Client: The target is a DUF2490 domain-containing protein from Bacteroidota.

Target sequence: MKRFIRRFYLVYLVVGTYGIGTAQVNDAELWTGAGISKKITKKLSLHFEEQVRMNDNITSVKNFFSELGTAYRLNKYFKVSGYYRFKNIQRLDGTYRVENRFHGDIRVRYKAKPIIVLYRARIQVEYGQRNKGPRVDYYDRNKLTVKLDLDKMFRPFFSSEVYLDIKGKQFDKVRYTLGCDLELSKRHEAAFFYRIQRQFNVKNPTYSYIVGLGYAYKLKGRLIKKKPSESEQ

Starting minibinder: NKKKKKKKKKKFIYLAFLFIAMNFRVVDKYVDVLELEEKGDGGDDDDKEAAEESLRDDIREFRRIFLELFRVSNELDDDDD

Predicted structure:
């Protein structure tokens, strides 16, 4: 316990000090996406999303991807999920290379009105072709989110996420997000967020400043709906 | 009663912190084992075996914490219904 706390603390100290005293590359990004979902059962759902991410001060396509996944709600406190992402990354000459991602999540939720705390542990594998040949990247991602449930259309949230590069044996990235989820109707959801992403352990770290817009549509699921109190015991 | 439910909620929060902490500890120790394997042709086999045993112990504790957290979550879910 003490050893990992010391490494974690040192990473945050180094990032804070290094970011103040060194040259940095700043980039403005726009992330937009739309998705659909369908409930197969009360606890099981399928998800599909398309996303486009722009960089270079919102002048160029950085990448775009399609993502397919499934989620299973174990109870009010636990959800597990698995995803596949087919990602197209634009090169400087305008051609595209492909990366394939698989990731699995465990999500823990705790509500203390009006605050919802969400924790997500993700293991992620990315397969791609680089200039130096094939490459596989492994990440352990940990995200903590605080969200306000005000029984209204909008739900503000803040999150922090750290990336541990397993093969590189170091923390190499952090994300901070401030945003709002919007329940426009029972079937239509939107989200807006502002995100800062910072690299660590590089000489000239890239700071990404991201505005994000998201939309999700819920398809009709299976219509076997039983009231839990009437059908279960 | 309300006191039993509050005690379970405190236990859930405590176990959630332990789960997060053990995730980082297991990954950190896994990295240690990988570092010893990279040096393994010239390294000490007793050091590698000790590190691997320590990792297995932490994985066992991590699993125990996860299972207990999940068990408490089911009890809380039943109480909420």

Consultant: Every structure and outcome here is a computed prediction, not a laboratory measurement.

Client: Weaker or stronger: the binder with phenylalanine 24 to leucine and aspartate 32 to alanine?

Consultant: Neither, by prediction, so the starting design remains the baseline. In the binder's first helix, Phe24 rests against target Asn142, Val162 and Phe171, while the smaller leucine only grazes Asn142. Ala32 gives up salt bridges to target Arg3 and Arg7. Both sets of contacts appear dispensable here.

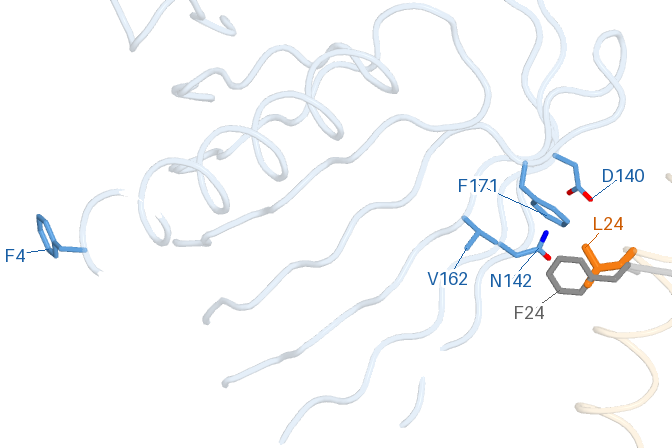
Phenylalanine 24 to leucine near target Asn142, Val162 and Phe171, with the old side chain gray, the new one orange and target residues blue. Here and below, any dashes link polar atoms that lie close in one sampled model; the text follows the consensus of the predictions, so the two can differ.

Client: Do isoleucine 20 to phenylalanine and asparagine 74 to threonine give the target a stronger partner?

Consultant: No, a weaker one is predicted. In the baseline, binder Ile20 sits against target Tyr119, and Asn74, in the second helix, hydrogen-bonds to target Asn75. The variant has no reliable placement on the target. The ring may be too bulky or the threonine too short, but I cannot separate the two.

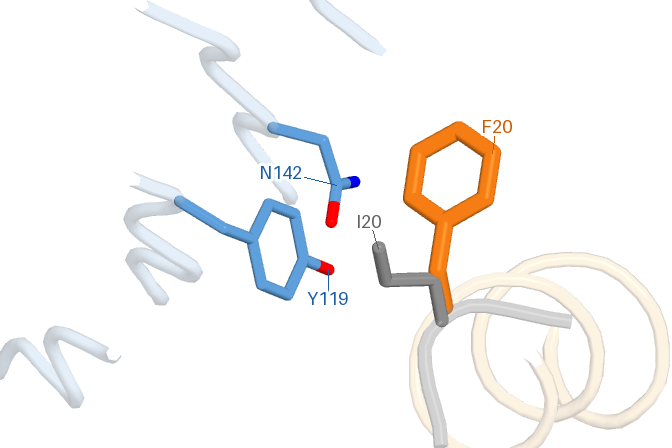
Isoleucine 20 to phenylalanine, with target Tyr119 and Asn142.

Client: What do aspartate 58 to glutamate, phenylalanine 70 to valine and aspartate 77 to glutamate do to affinity?

Consultant: They leave predicted affinity about the same, and the baseline stands. All lie in the second helix, where position 58 makes no lasting contact either way. Val70 keeps target Phe78 but loses Leu74. Binder Glu77 touches only target Asn75, dropping the aspartate's contacts with Lys76 and Tyr77. Salt bridges to target Arg7 also disappear, at no evident cost.

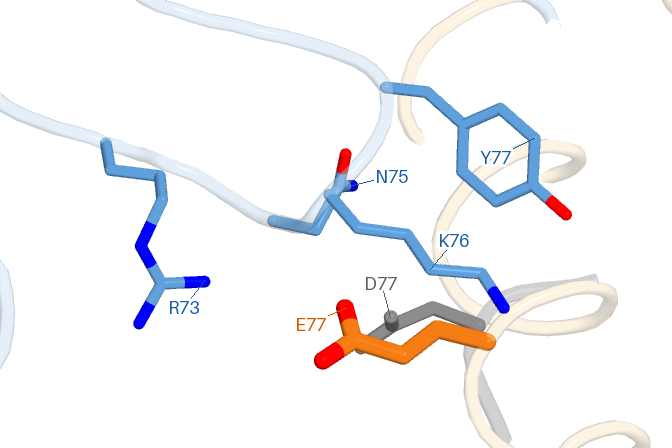
Aspartate 77 to glutamate, with target Asn75, Lys76 and Tyr77.

Client: Do lysine 5 to arginine and valine 31 to alanine damage the interface?

Consultant: No, they likely benefit binding, and this becomes the baseline. Binder Arg5 brushes target Tyr77, where the lysine had no stable contact, and Ala31 touches target Lys169 as the valine did. Nearby, binder Val27 gains target Ile166, and binder Asp32 and Glu35 take over from Glu38 in pairing with Lys169. The smaller alanine may let the first helix settle differently, though either replacement could contribute.

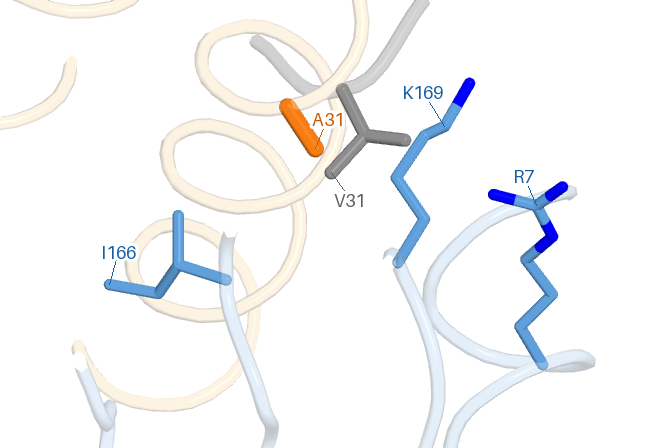
Valine 31 to alanine, with target Ile166 and Lys169.

Client: With serine 73 to threonine and leucine 76 to isoleucine, should the binder keep, gain or lose binding?

Consultant: It is likely to lose a great deal. Binder Ser73 hydrogen-bonds to target Asn75 and nestles against Tyr77 and Phe78, while binder Leu76 also leans on Tyr77. The variant finds no convincing bound position. Both new side chains branch close to the backbone, which could strain the helix or crowd this patch.

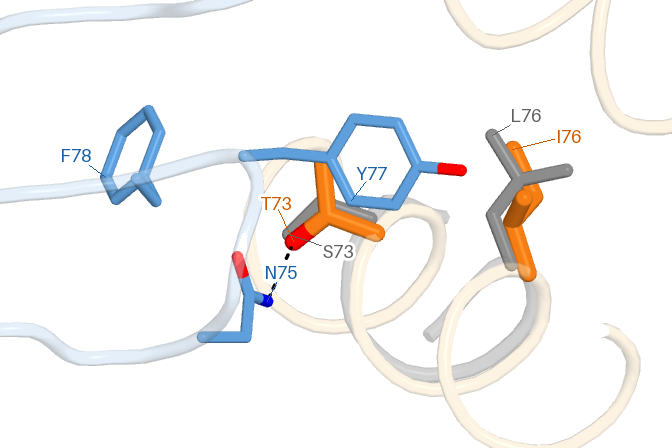
Serine 73 to threonine and leucine 76 to isoleucine, with target Asn75, Tyr77 and Phe78.

Client: Would phenylalanine 12 to methionine with leucine 34 to tyrosine bind better or worse than the baseline?

Consultant: Far worse, the prediction says. Binder Phe12, in the first helix, lies against target Tyr77, Val108 and Tyr110, and methionine misses Val108. Tyr34 adds a contact with target Lys167, but binder Lys9, Val27 and Asp77 each lose one. A flexible chain may fill the space among those tyrosines less well than a flat ring.

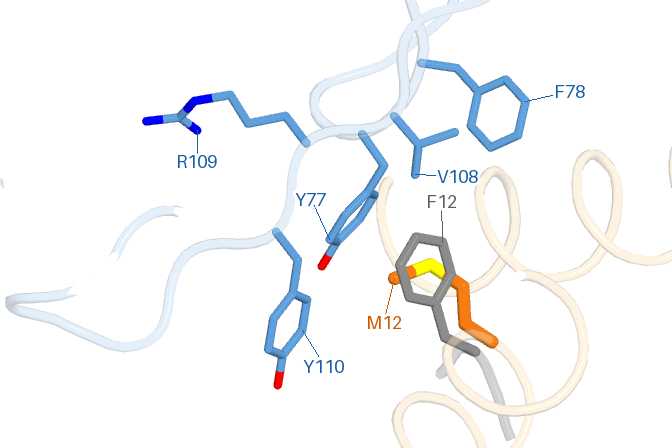
Phenylalanine 12 to methionine, with target Tyr77, Val108 and Tyr110.

Client: Weaker or stronger with lysine 9 to arginine, arginine 25 to glutamate and aspartate 32 to lysine?

Consultant: Neither is predicted, so the baseline holds. Binder Arg9 touches target Tyr110 more lightly than the lysine did. Glu25 stays against target Phe4 and adds a salt bridge to Arg7, while Lys32 forfeits the one to target Lys169. These gains and losses along the first helix may cancel.

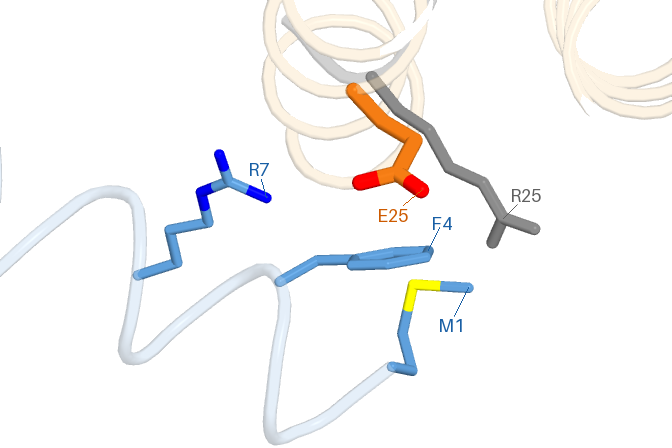
Arginine 25 to glutamate, with target Phe4 and Arg7.

Client: Do leucine 34 to tyrosine, phenylalanine 66 to threonine and asparagine 74 to glutamine make a stronger partner?

Consultant: No, an equivalent one by prediction, and none is carried forward. Binder Gln74 preserves the hydrogen bond to target Asn75, while Thr66 loses the ring's contact with target Phe78. Tyr34 again reaches target Lys167. Its being tolerated here points to Met12 as the likelier cause of the earlier drop.

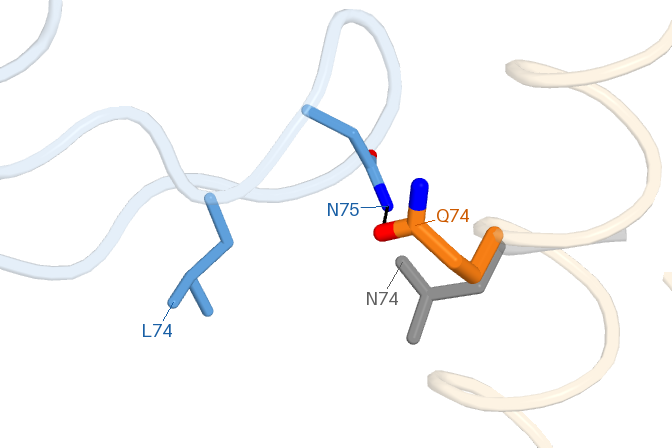
Asparagine 74 to glutamine, with target Leu74 and Asn75.

Client: What do phenylalanine 19 to arginine and leucine 76 to glutamate do to affinity?

Consultant: They sharply reduce predicted affinity. Binder Phe19 covers target Ile106 and Tyr119, and binder Leu76 covers Tyr77. With both replaced, no dependable complex emerges. Burying charges against such hydrophobic surfaces means stripping away their water, a plausible cause at either site.

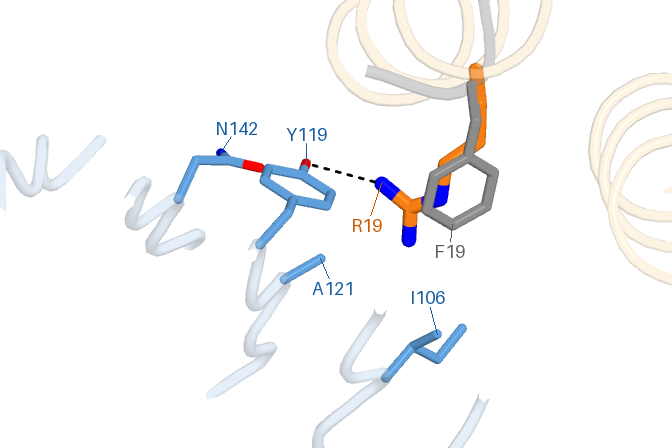
Phenylalanine 19 to arginine, with target Ile106 and Tyr119.

Client: Is the interface harmed by asparagine 23 to arginine, tyrosine 30 to leucine and glutamate 38 to aspartate?

Consultant: No, binding likely benefits, and this is the new baseline. Binder Asn23 only skims the target's strands, whereas the longer arginine lies on target Ala121, forms a salt bridge with Asp140 and hydrogen-bonds to Asn142. Binder Asp38 adds a salt bridge to target Lys167, and Leu30 touches Ile166 more lightly than the tyrosine did. The new charge pairs probably help, though neither is tested alone.

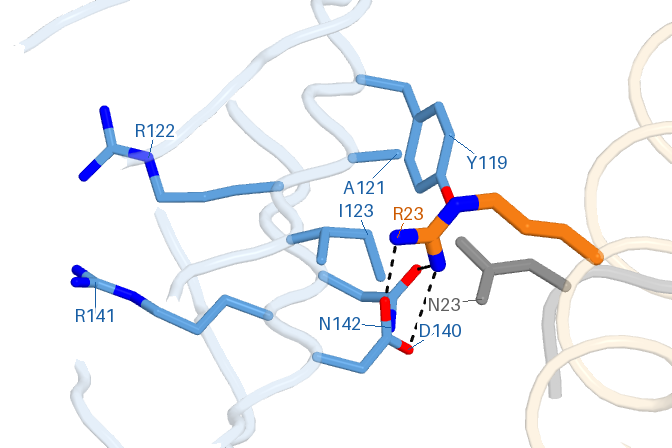
Asparagine 23 to arginine, with target Ala121, Asp140 and Asn142.

Client: Is binding kept, gained or lost with phenylalanine 70 to tyrosine, serine 73 to threonine and aspartate 77 to tyrosine?

Consultant: Some is likely lost. Binder Tyr70 keeps target Leu74 but trades Phe78 for Asn75, and Thr73 retains the serine's contacts. The tyrosine at binder position 77 abandons target Asn75 and Lys76, only brushing the target's Tyr77. Binder Phe12 also slips off target Val108, so the bulkier second helix may disturb the fit more widely.

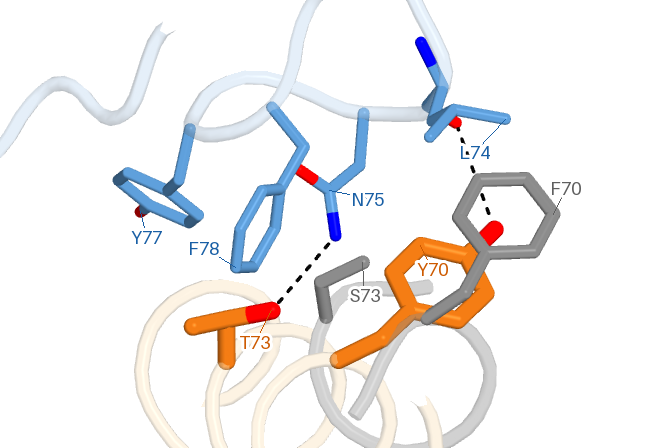
Serine 73 to threonine and phenylalanine 70 to tyrosine, with target Leu74, Asn75, Tyr77 and Phe78.

Client: Would glutamate 35 to arginine with aspartate 77 to glutamate bind better or worse?

Consultant: Better than the baseline, by prediction, so both are carried forward. Binder Arg35 hydrogen-bonds to the backbone of target Lys167. It loses the salt bridge to Lys169 and puts a like charge beside it, but binder Asp28 now pairs with that lysine. Binder Glu77 leaves target Asn75 and hydrogen-bonds to the backbone of Lys76, in a loop. This glutamate brought no gain in earlier company, so its share is uncertain.

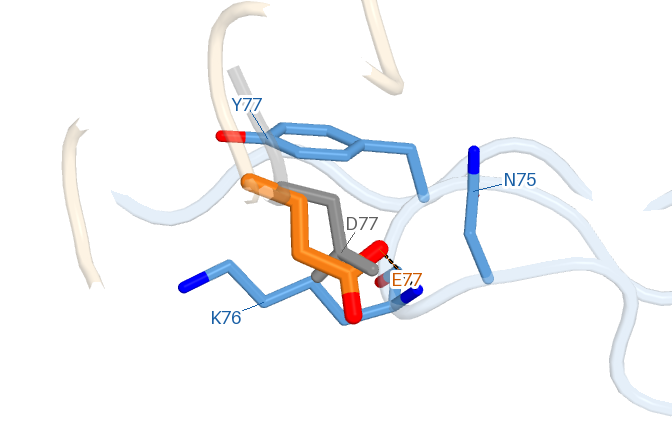
Aspartate 77 to glutamate, with target Asn75, Lys76 and Tyr77.

Client: Weaker or stronger with glutamate 37 to leucine and serine 73 to alanine?

Consultant: Neither, as modelled, and the baseline is unchanged. Binder position 37 has no lasting contact before or after. Ala73 loses the hydrogen bond to target Asn75 yet still fits against Tyr77 and Phe78, suggesting that small size matters more here than the hydroxyl.

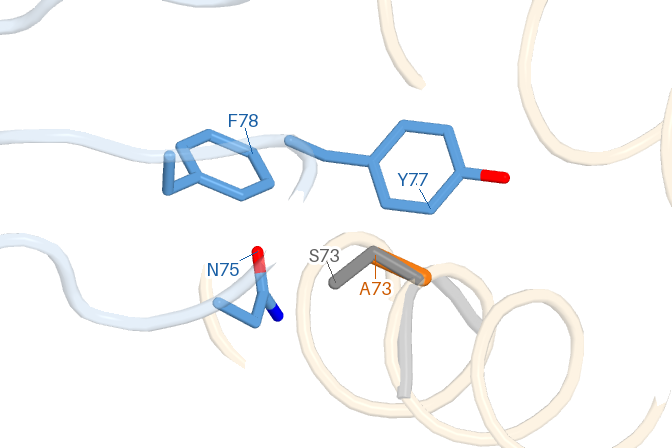
Serine 73 to alanine, with target Asn75, Tyr77 and Phe78.

Client: Does the target get a stronger partner from phenylalanine 66 to glutamine and serine 73 to threonine?

Consultant: No, the prediction is a weaker one. Binder Gln66 leaves target Phe78 and only grazes Ile106, while Thr73 keeps the serine's contacts. Losing the ring at 66 was tolerated before, and each variant with Thr73 has fared worse. That casts suspicion on the threonine, although it never appears alone and its contacts do not explain the loss.

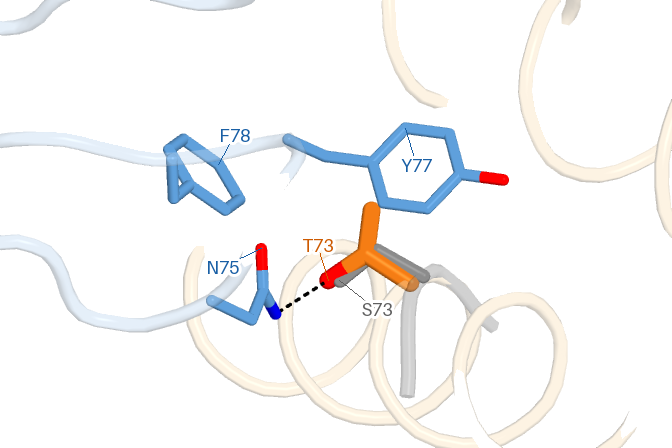
Serine 73 to threonine, with target Asn75, Tyr77 and Phe78.

Client: How do arginine 23 to lysine and leucine 30 to glutamate affect affinity?

Consultant: They reduce it in the prediction. Binder Lys23 maintains the arginine's contacts with target Ala121, Asp140 and Asn142. Glu30, however, loses the leucine's hold on target Ile166. A charge suits that hydrophobic neighbour poorly, making it the likelier cause, though lysine may also be an imperfect substitute.

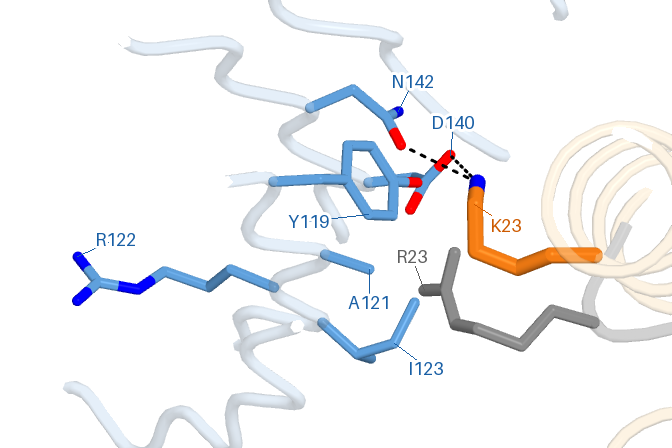
Arginine 23 to lysine, with target Ala121, Asp140 and Asn142.

Client: Do lysine 9 to glutamate and alanine 16 to valine damage the interface?

Consultant: No, binding likely holds, and the baseline stays. Binder Glu9 hydrogen-bonds to target Tyr110, which the lysine only brushed, and Val16 makes a faint new contact with target Val108. Neither addition appears to count for much.

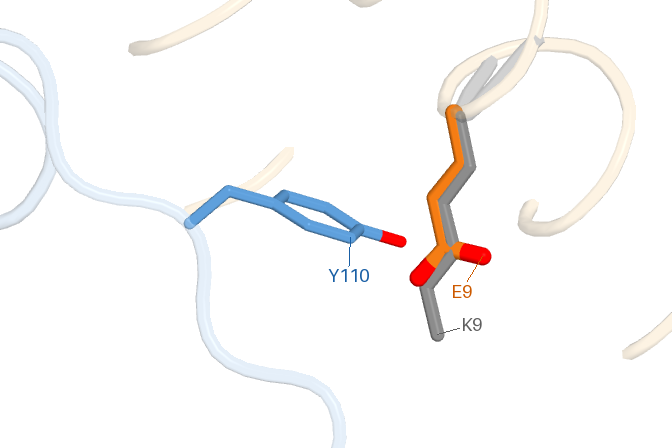
Lysine 9 to glutamate, with target Tyr110.

Client: Which design comes out best overall?

Consultant: The current baseline, predicted to bind far better than the start, with a confidently modelled interface. It carries Arg5, Arg23, Leu30, Ala31, Arg35, Asp38 and Glu77.

Final sequence: NKKKRKKKKKKFIYLAFLFIAMRFRVVDKLADVLRLEDKGDGGDDDDKEAAEESLRDDIREFRRIFLELFRVSNELEDDDD

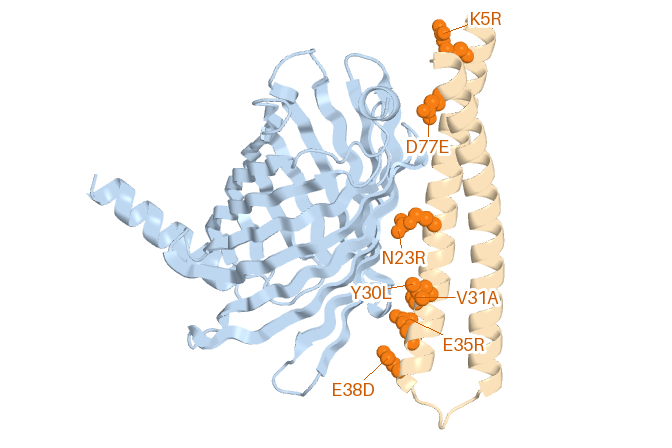
The final complex, with the target pale blue, the binder pale orange and side chains that differ from the start as orange spheres.

Client: What does this target want from a binder?

Consultant: The predictions favor a hydrophobic face on the first helix: binder Phe12 among target Tyr77, Val108 and Tyr110, Phe19 on Ile106, and Ile20 on Tyr119. Further along, they favor binder Arg23 facing target Asp140 and Asn142, with nonpolar side chains at 27, 30 and 31 against Ile166. Acidic binder residues at 28, 32 and 38 complement target Lys169 and Lys167, while Arg35 reaches the backbone.

On the second helix, they favor serine or alanine at 73 and leucine at 76 against target Tyr77, an amide at 74 for target Asn75, and glutamate at 77 beside target Lys76. The binder's rings at 24, 66 and 70 seem more negotiable.

These preferences are inferred from combined replacements. With that caution, the predictions argue against removing the ring at binder position 12, adding bulk at 20, placing charges at 19, 30 or 76, and using side chains that branch near the backbone at 73, 74 or 76.